Mutations in a minibinder against a polyketide cyclase

The target was a polyketide cyclase from unclassified Candidatus Omnitrophota.

Target sequence: MSNHYHFVTRWRMEGEAAVVYDLLTDPLHYERWWRGPMLKVQELKAPDERGLNQTVCFQMKGGRLPYSLKWESRCIELNKPYYFVSEVNGDFFGKGAWTFKQDGPWVDITFDWDVRVQKPAIRYFSFLLRLFFVANHNWVMRTWQESLHRELIKISRTGS

Starting minibinder: MKKISAKELLEKLEEKFDDEFSEEEKEFLRRIRGTKPGNFTPKQKFIYGLVEANGDELLELVEQ

The predicted pose of the binder on its target:
């Protein structure tokens, strides 16, 4: 109901879809390249041979003010390097889906975030606090995009 | 970075989203605008602080 959010974010940057896929599915290295509000990233279960069931616990600052969000993300579907889908549970409940399309030297990246927010204070929300959540999400996605772009540039310069 | 005050931003949000805010919310926003910052209740101070911290992103929503 009022605690349901569906964001679709589209990025376009120079890079390779497979590299972006690897960066987004390697949570142990998020601290190195993502300069957003990430407080803690912990892999709870390694992926199986096909990459499925990788489970990661995320804890991140809820914008610039004093709350945090904690959730678990489990990979339930993938086709590398074209997409992967995760189920989330915790302060978020729902699904996140990443899609990658190579267009020459450019990669088009789509993130579909379709969740309920289950944190009690947010769950009782007036429209004003919904605006704060939307603003926070936009900020997080912007910082994520900037960090990913810098990491792709770094990788291209080092040939790693 | 921020080109307007938090009170000005709240006014713009109320104008932009008039049909979305409840009457209770509109009254609350008007009370913040009419209250000196030193006299804010804890709830008013919290909300005002959220507006200040998220100013750039909220302004983007107003300007859409």

All structures and effects on binding described here were predicted by computation, and none was measured in a laboratory.

Candidate 1 combined p.Glu25Ala and p.Leu61Phe and ranked far worse than its parent, the starting design. Binder Glu25, in helix 2, had hydrogen-bonded to target Ser126 and the backbone of Phe127 and Leu128, bonds an alanine side chain cannot make. Binder Leu61, in helix 3, had rested on target Val134. The complex could not be modelled reliably, and either mutation could have been responsible.

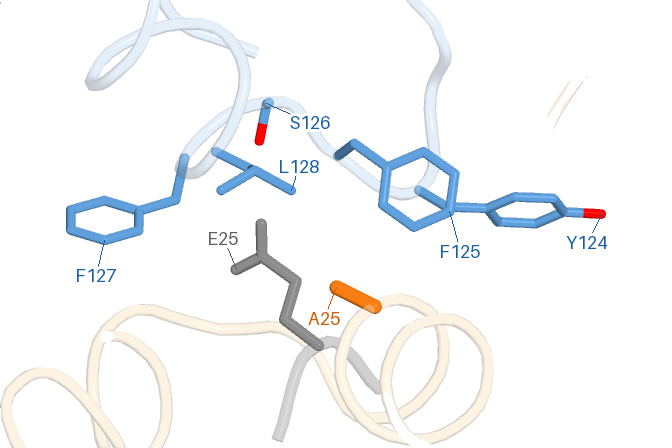
Binder p.Glu25Ala near target Ser126, Phe127 and Leu128, with the old side chain gray, the new one orange and target residues blue. Each close-up shows one of several predicted models, with close polar atoms joined by dashes; the text goes by what most predictions agree on, which may be fewer bonds.

Candidate 2, p.Glu25Phe alone, was a poorer predicted binder, with an uncertain pose. A carboxylate can accept hydrogen bonds from backbone amides and a phenyl ring cannot, so the binder probably lost a polar anchor.

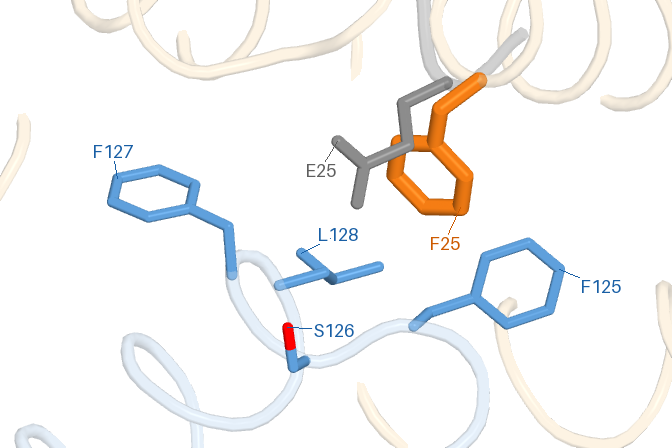
Binder p.Glu25Phe beside target Phe125, Ser126, Phe127 and Leu128.

In candidate 3, p.Glu25Trp with p.Glu57Arg was predicted to diminish binding. Besides removing that anchor, the pair put a positive charge where binder Glu57, in helix 3, had formed salt bridges with target Arg64 and Arg142. Repulsion was plausible, though no dependable pose emerged to show it.

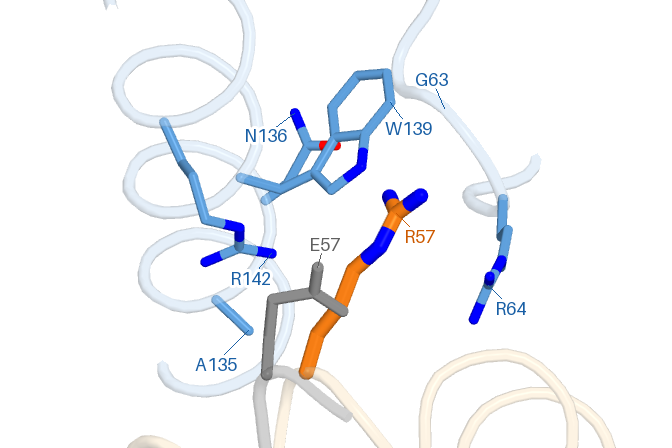
Binder p.Glu57Arg near target Arg64, Trp139 and Arg142.

Candidate 4, p.Leu58Ile, ranked about level with the parent and was not kept. In binder helix 3, leucine had touched target Leu131, Phe132 and Ala135, whereas isoleucine reached only Phe132. Elsewhere, binder Glu24 picked up target Tyr124 and binder Glu25 rearranged its contacts. A hydrophobic side chain of equal size seemed to be tolerated.

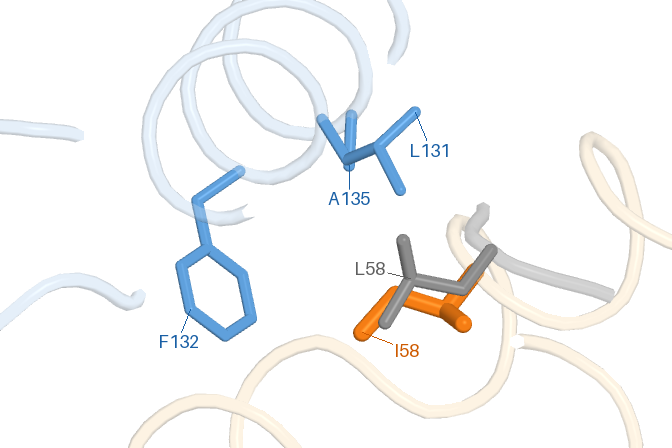
Binder p.Leu58Ile with target Leu131, Phe132 and Ala135.

With p.Leu61Ser, candidate 5 ranked worse and could not be placed with confidence. A small, polar serine was probably a poor substitute for leucine against the nonpolar Val134 of the target.

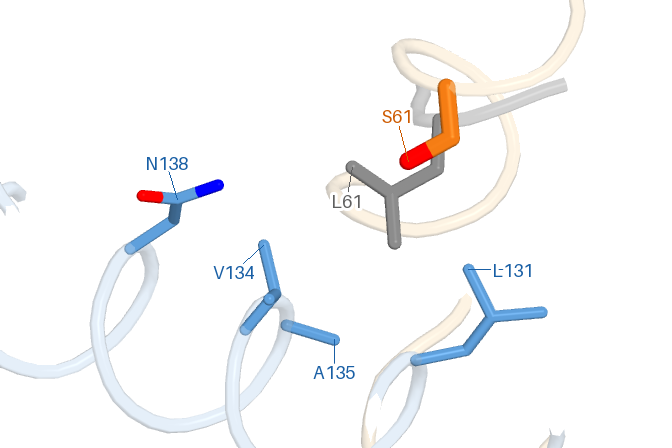
Binder p.Leu61Ser near target Leu131, Val134 and Ala135.

Candidate 6 paired p.Glu20Phe with p.Leu50Phe and was a much poorer predicted binder. Binder Glu20, in helix 1, had lain against target Phe127, and binder Leu50, in helix 3, against target Leu65 and Phe132. The rings may have crowded these sites, but the model was too uncertain to say.

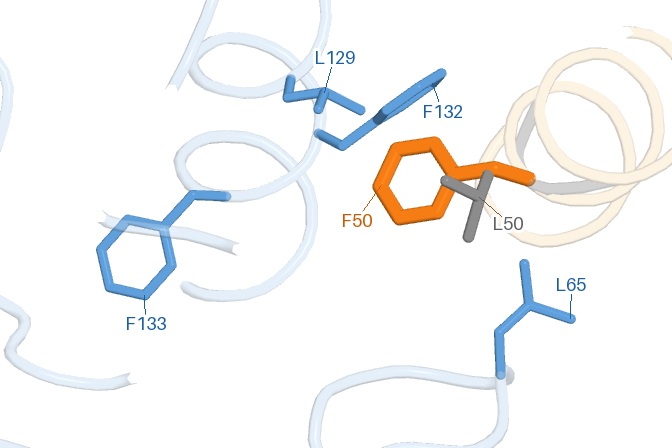
Binder p.Leu50Phe, laid onto the parent's pose, near target Leu65 and Phe132.

The mutations in candidate 7, p.Phe17Leu and p.Glu25Asn, were predicted to diminish binding greatly. In binder helix 1, Phe17 had covered target Phe127 and Leu131, and leucine offered less surface. Asparagine kept binder position 25 polar but removed its charge. Both changes could have contributed, and the pose was unreliable.

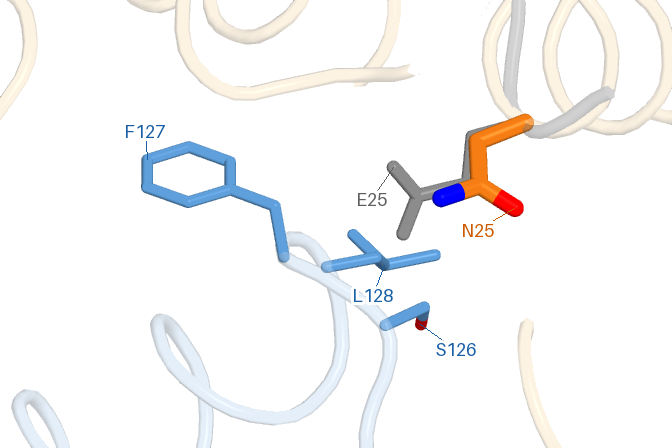
Binder p.Glu25Asn, overlaid on the parent's pose, beside target Ser126, Phe127 and Leu128.

Candidate 8, carrying p.Glu25Phe and p.Glu60Tyr, ranked worse, again without a trustworthy pose. Tyrosine could not replace the salt bridge from Glu60, in binder helix 3, to target Arg142. Since p.Glu25Phe had ranked worse alone, the cost of losing that bridge remained unclear.

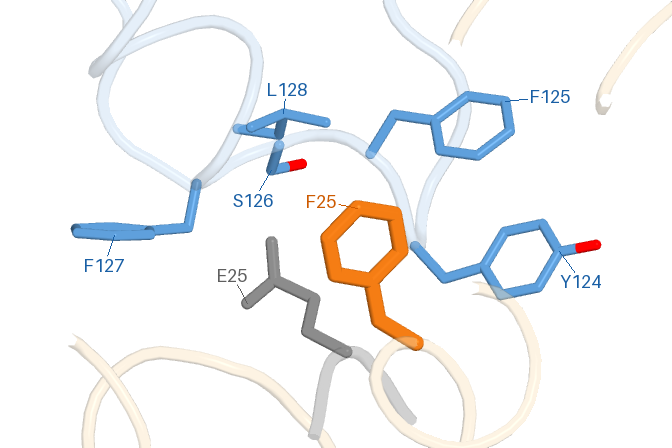
Binder p.Glu25Phe among target Tyr124, Phe125, Ser126, Phe127 and Leu128.

Candidate 9 joined p.Phe17Leu to p.Gly49Ser and was a poorer predicted binder. Gly49, in binder helix 3, had only grazed target Leu65. Loss of the ring at binder position 17, shared with candidate 7, was a possible cause, but it was not tested alone and the placement was doubtful.

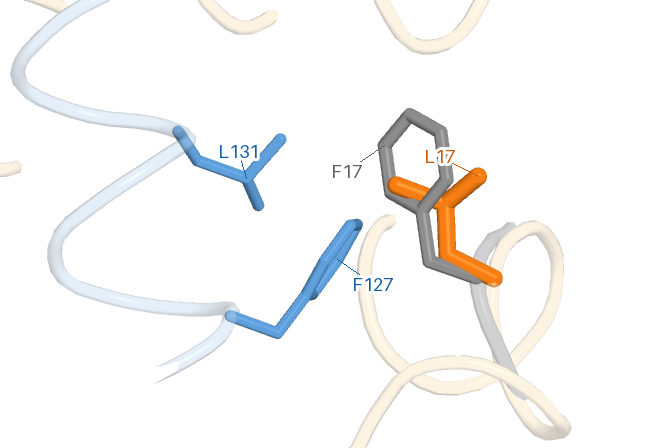
Binder p.Phe17Leu with target Phe127 and Leu131.

In candidate 10, p.Phe17Tyr and p.Leu61Met were predicted to boost binding. Tyrosine preserved the ring's contacts with target Phe127 and Leu131. The long, flexible methionine kept target Val134 and also reached Leu131 and Ala135, while binder Glu24 gained target Tyr124. Broader hydrophobic packing may have helped, although neither mutation was isolated. This became the parent.

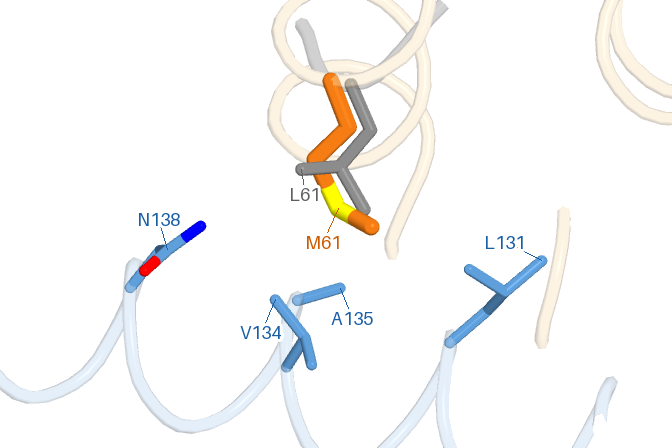
Binder p.Leu61Met against target Leu131, Val134 and Ala135.

Candidate 11, with p.Lys43Val and p.Leu58Trp, ranked far worse than the new parent. Lys43, in binder helix 3, had leaned on target Phe125, which a short valine might not reach. Tryptophan may have been too bulky for the space by target Leu131, Phe132 and Ala135. No reliable structure was available to check either idea.

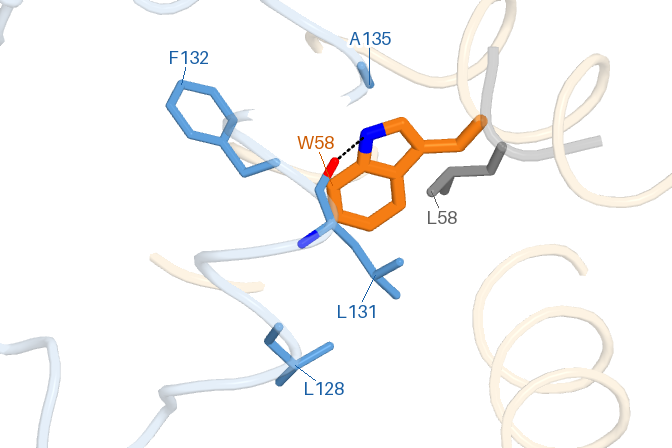
Binder p.Leu58Trp near target Leu131, Phe132 and Ala135.

Together, p.Leu50Phe and p.Leu58Gly made candidate 12 a far poorer predicted binder, and its docking was uncertain. Both binder leucines had pressed on target Phe132. One gained bulk and the other lost its side chain, and glycine may also have loosened helix 3.

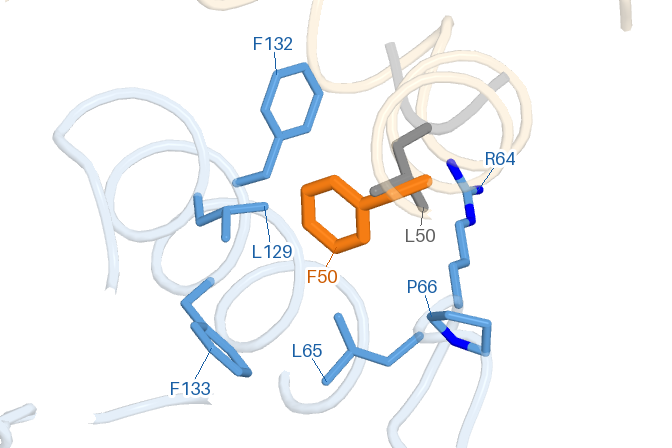
Binder p.Leu50Phe near target Leu65, Pro66 and Phe132.

Candidate 13 brought p.Asn54Gln and p.Leu58Asn, which were predicted to diminish binding sharply. Asn54, in binder helix 3, had touched target Ala135, and glutamine lengthened it. Asparagine at binder position 58 put a polar amide at a hydrophobic contact, chemically the likelier problem, though no confident model supported this.

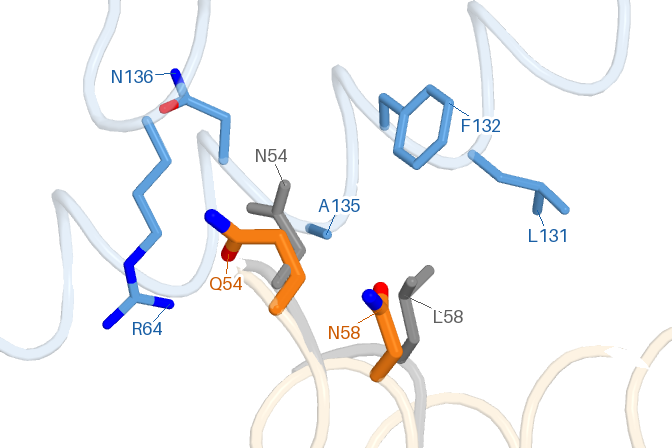
Binder p.Asn54Gln and p.Leu58Asn, superposed on the parent's pose, near target Arg64, Phe132 and Ala135.

Candidate 14, with p.Glu25Asp and p.Val51Thr, was a better predicted binder. In the parent, Glu25 had touched target Phe125 and bonded to the backbone of Ser126, Phe127 and Leu128. The shorter aspartate kept the charge and hydrogen-bonded to Ser126 and the Leu128 backbone. In binder helix 3, threonine touched target Phe132 as valine had. Binder Phe28 gained target Leu128, while binder Ile47 lost it and binder Glu24 left target Tyr124. These exchanges did not clearly explain the gain. Both mutations passed into the next parent.

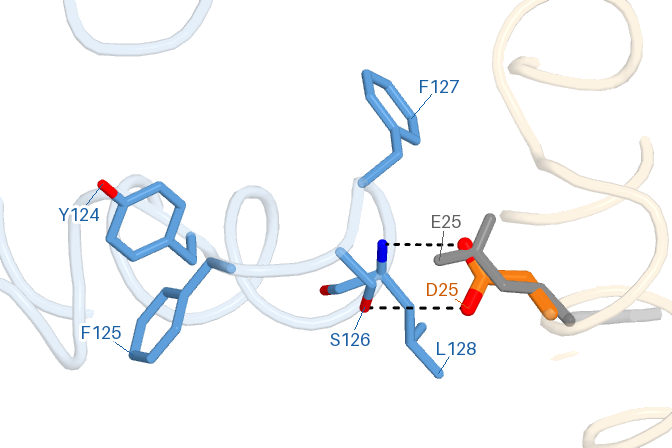
Binder p.Glu25Asp beside target Ser126, Phe127 and Leu128.

Candidate 15 combined p.Glu20Asn with p.Glu57Asp and ranked worse. Binder Asn20 still touched target Phe127. Binder Asp57 kept target Ala135 and the Arg142 salt bridge, but lost the Arg64 bridge and the packing on Asn138 and Trp139. The bridge from binder Glu60 to target Arg142 also disappeared. Position 57 seemed to need glutamate's reach as well as its charge.

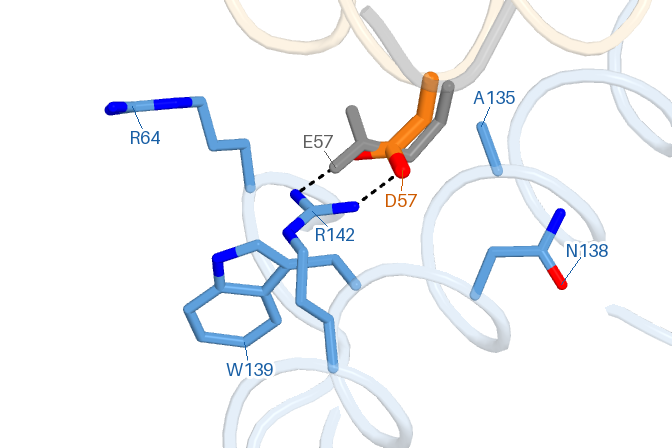
Binder p.Glu57Asp near target Arg64, Trp139 and Arg142.

Predicted binding was essentially unchanged by p.Phe21Leu, candidate 16, and the parent stayed. In the loop between binder helices 1 and 2, leucine held target Phe127 and Leu128 but gave up Leu131, while binder Asp25 gained packing on Leu128. A smaller hydrophobic side chain apparently sufficed.

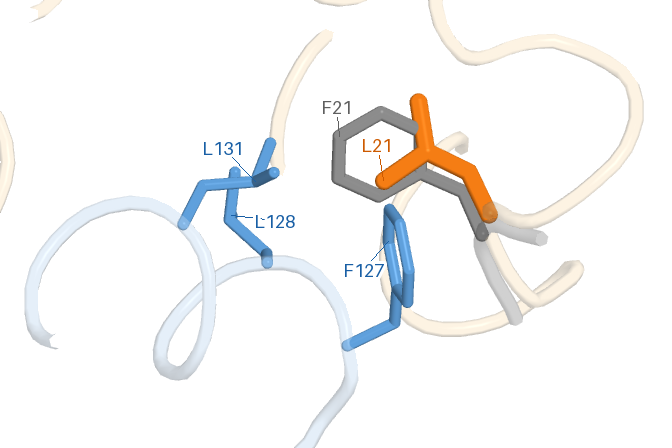
Binder p.Phe21Leu with target Phe127, Leu128 and Leu131.

Candidate 17, p.Glu20Met with p.Leu58Phe, ranked far worse. Binder Met20 stayed on target Phe127, and binder Phe58 added target Leu131 to the leucine's contacts with Phe132 and Ala135. Binder Glu57 lost target Asn138. The contacts hardly accounted for so large a drop, though the ring may have fitted awkwardly.

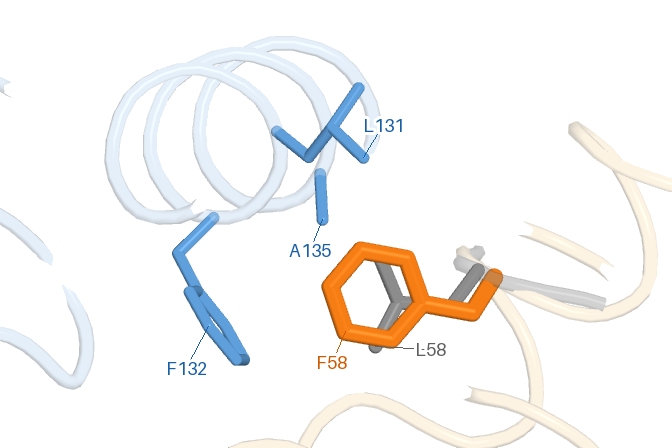
Binder p.Leu58Phe against target Leu131, Phe132 and Ala135.

Candidate 18, the single mutation p.Asn54Tyr, was predicted to boost binding. Binder Asn54 had hydrogen-bonded to target Arg64 and touched Ala135. Tyrosine packed against target Arg64, Ala135, Asn136 and Trp139, and hydrogen-bonded to Asn136 and the Arg64 backbone. A large ring with a polar tip appeared to span the gap between the target's loop and helix, outweighing the loss of binder Ala53's backbone hydrogen bond to Arg64. This candidate became the parent.

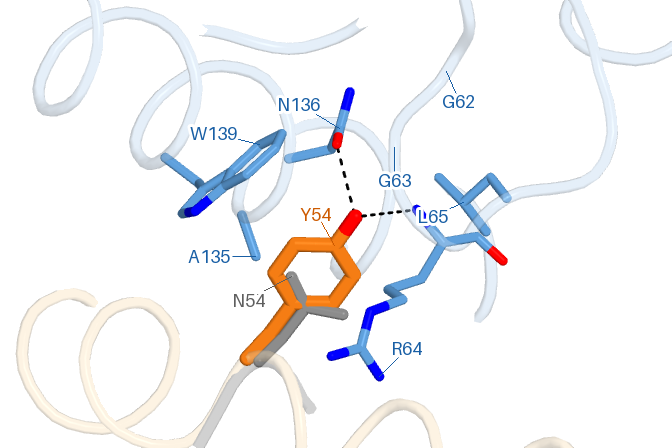
Binder p.Asn54Tyr among target Arg64, Ala135, Asn136 and Trp139.

Candidate 19 carried p.Leu29Glu and p.Tyr54Arg and was a much poorer predicted binder. Leu29, in binder helix 2, had packed on target Leu128, a poor partner for a charge. Arginine removed the ring at binder position 54 and risked repelling target Arg64. With the pose unresolved, the effects could not be separated.

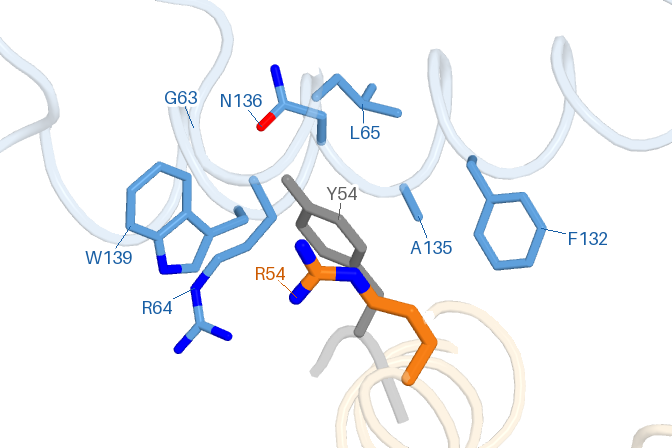
Binder p.Tyr54Arg, laid onto the parent's pose, near target Arg64, Asn136 and Trp139.

The best design overall was candidate 18, which had a confidently modelled interface and ranked far better than the start. It carried p.Phe17Tyr, p.Glu25Asp, p.Val51Thr, p.Asn54Tyr and p.Leu61Met.

Final minibinder: MKKISAKELLEKLEEKYDDEFSEEDKEFLRRIRGTKPGNFTPKQKFIYGLTEAYGDELLEMVEQ

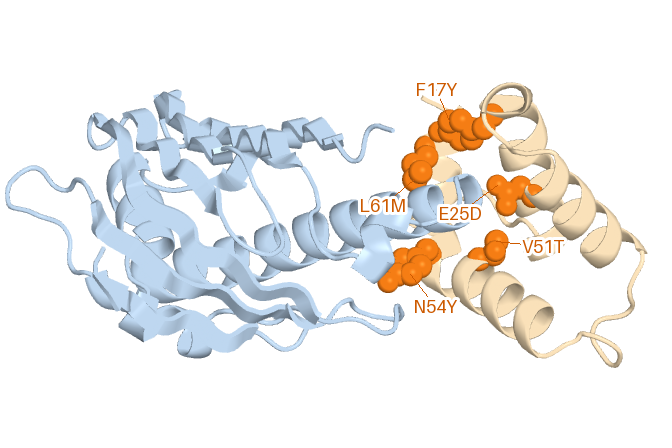
The final complex, with the target pale blue, the binder pale orange and side chains that differ from the start as orange spheres.

The predictions favored hydrophobic cover for the target's Phe127, Leu128, Leu131, Phe132, Val134 and Ala135. On the binder, this meant an aromatic ring at 17, phenylalanine or leucine at 21, leucine at 29 and 50, leucine or isoleucine at 58, and methionine at 61. Around that patch, they favored an acid at binder position 25 for the target backbone near Leu128, glutamates at 57 and 60 facing target Arg142, and tyrosine at 54 between target Arg64 and Trp139. That tyrosine was the only gain traced to a single mutation.

The predictions disfavored uncharged residues at binder position 25, serine at 61, aromatics at 50 or 58, glycine or asparagine at 58, aspartate at 57, and arginine near the target's arginines. Only p.Glu25Phe and p.Leu61Ser showed their cost alone, so the other cautions rested on paired mutations and were less certain.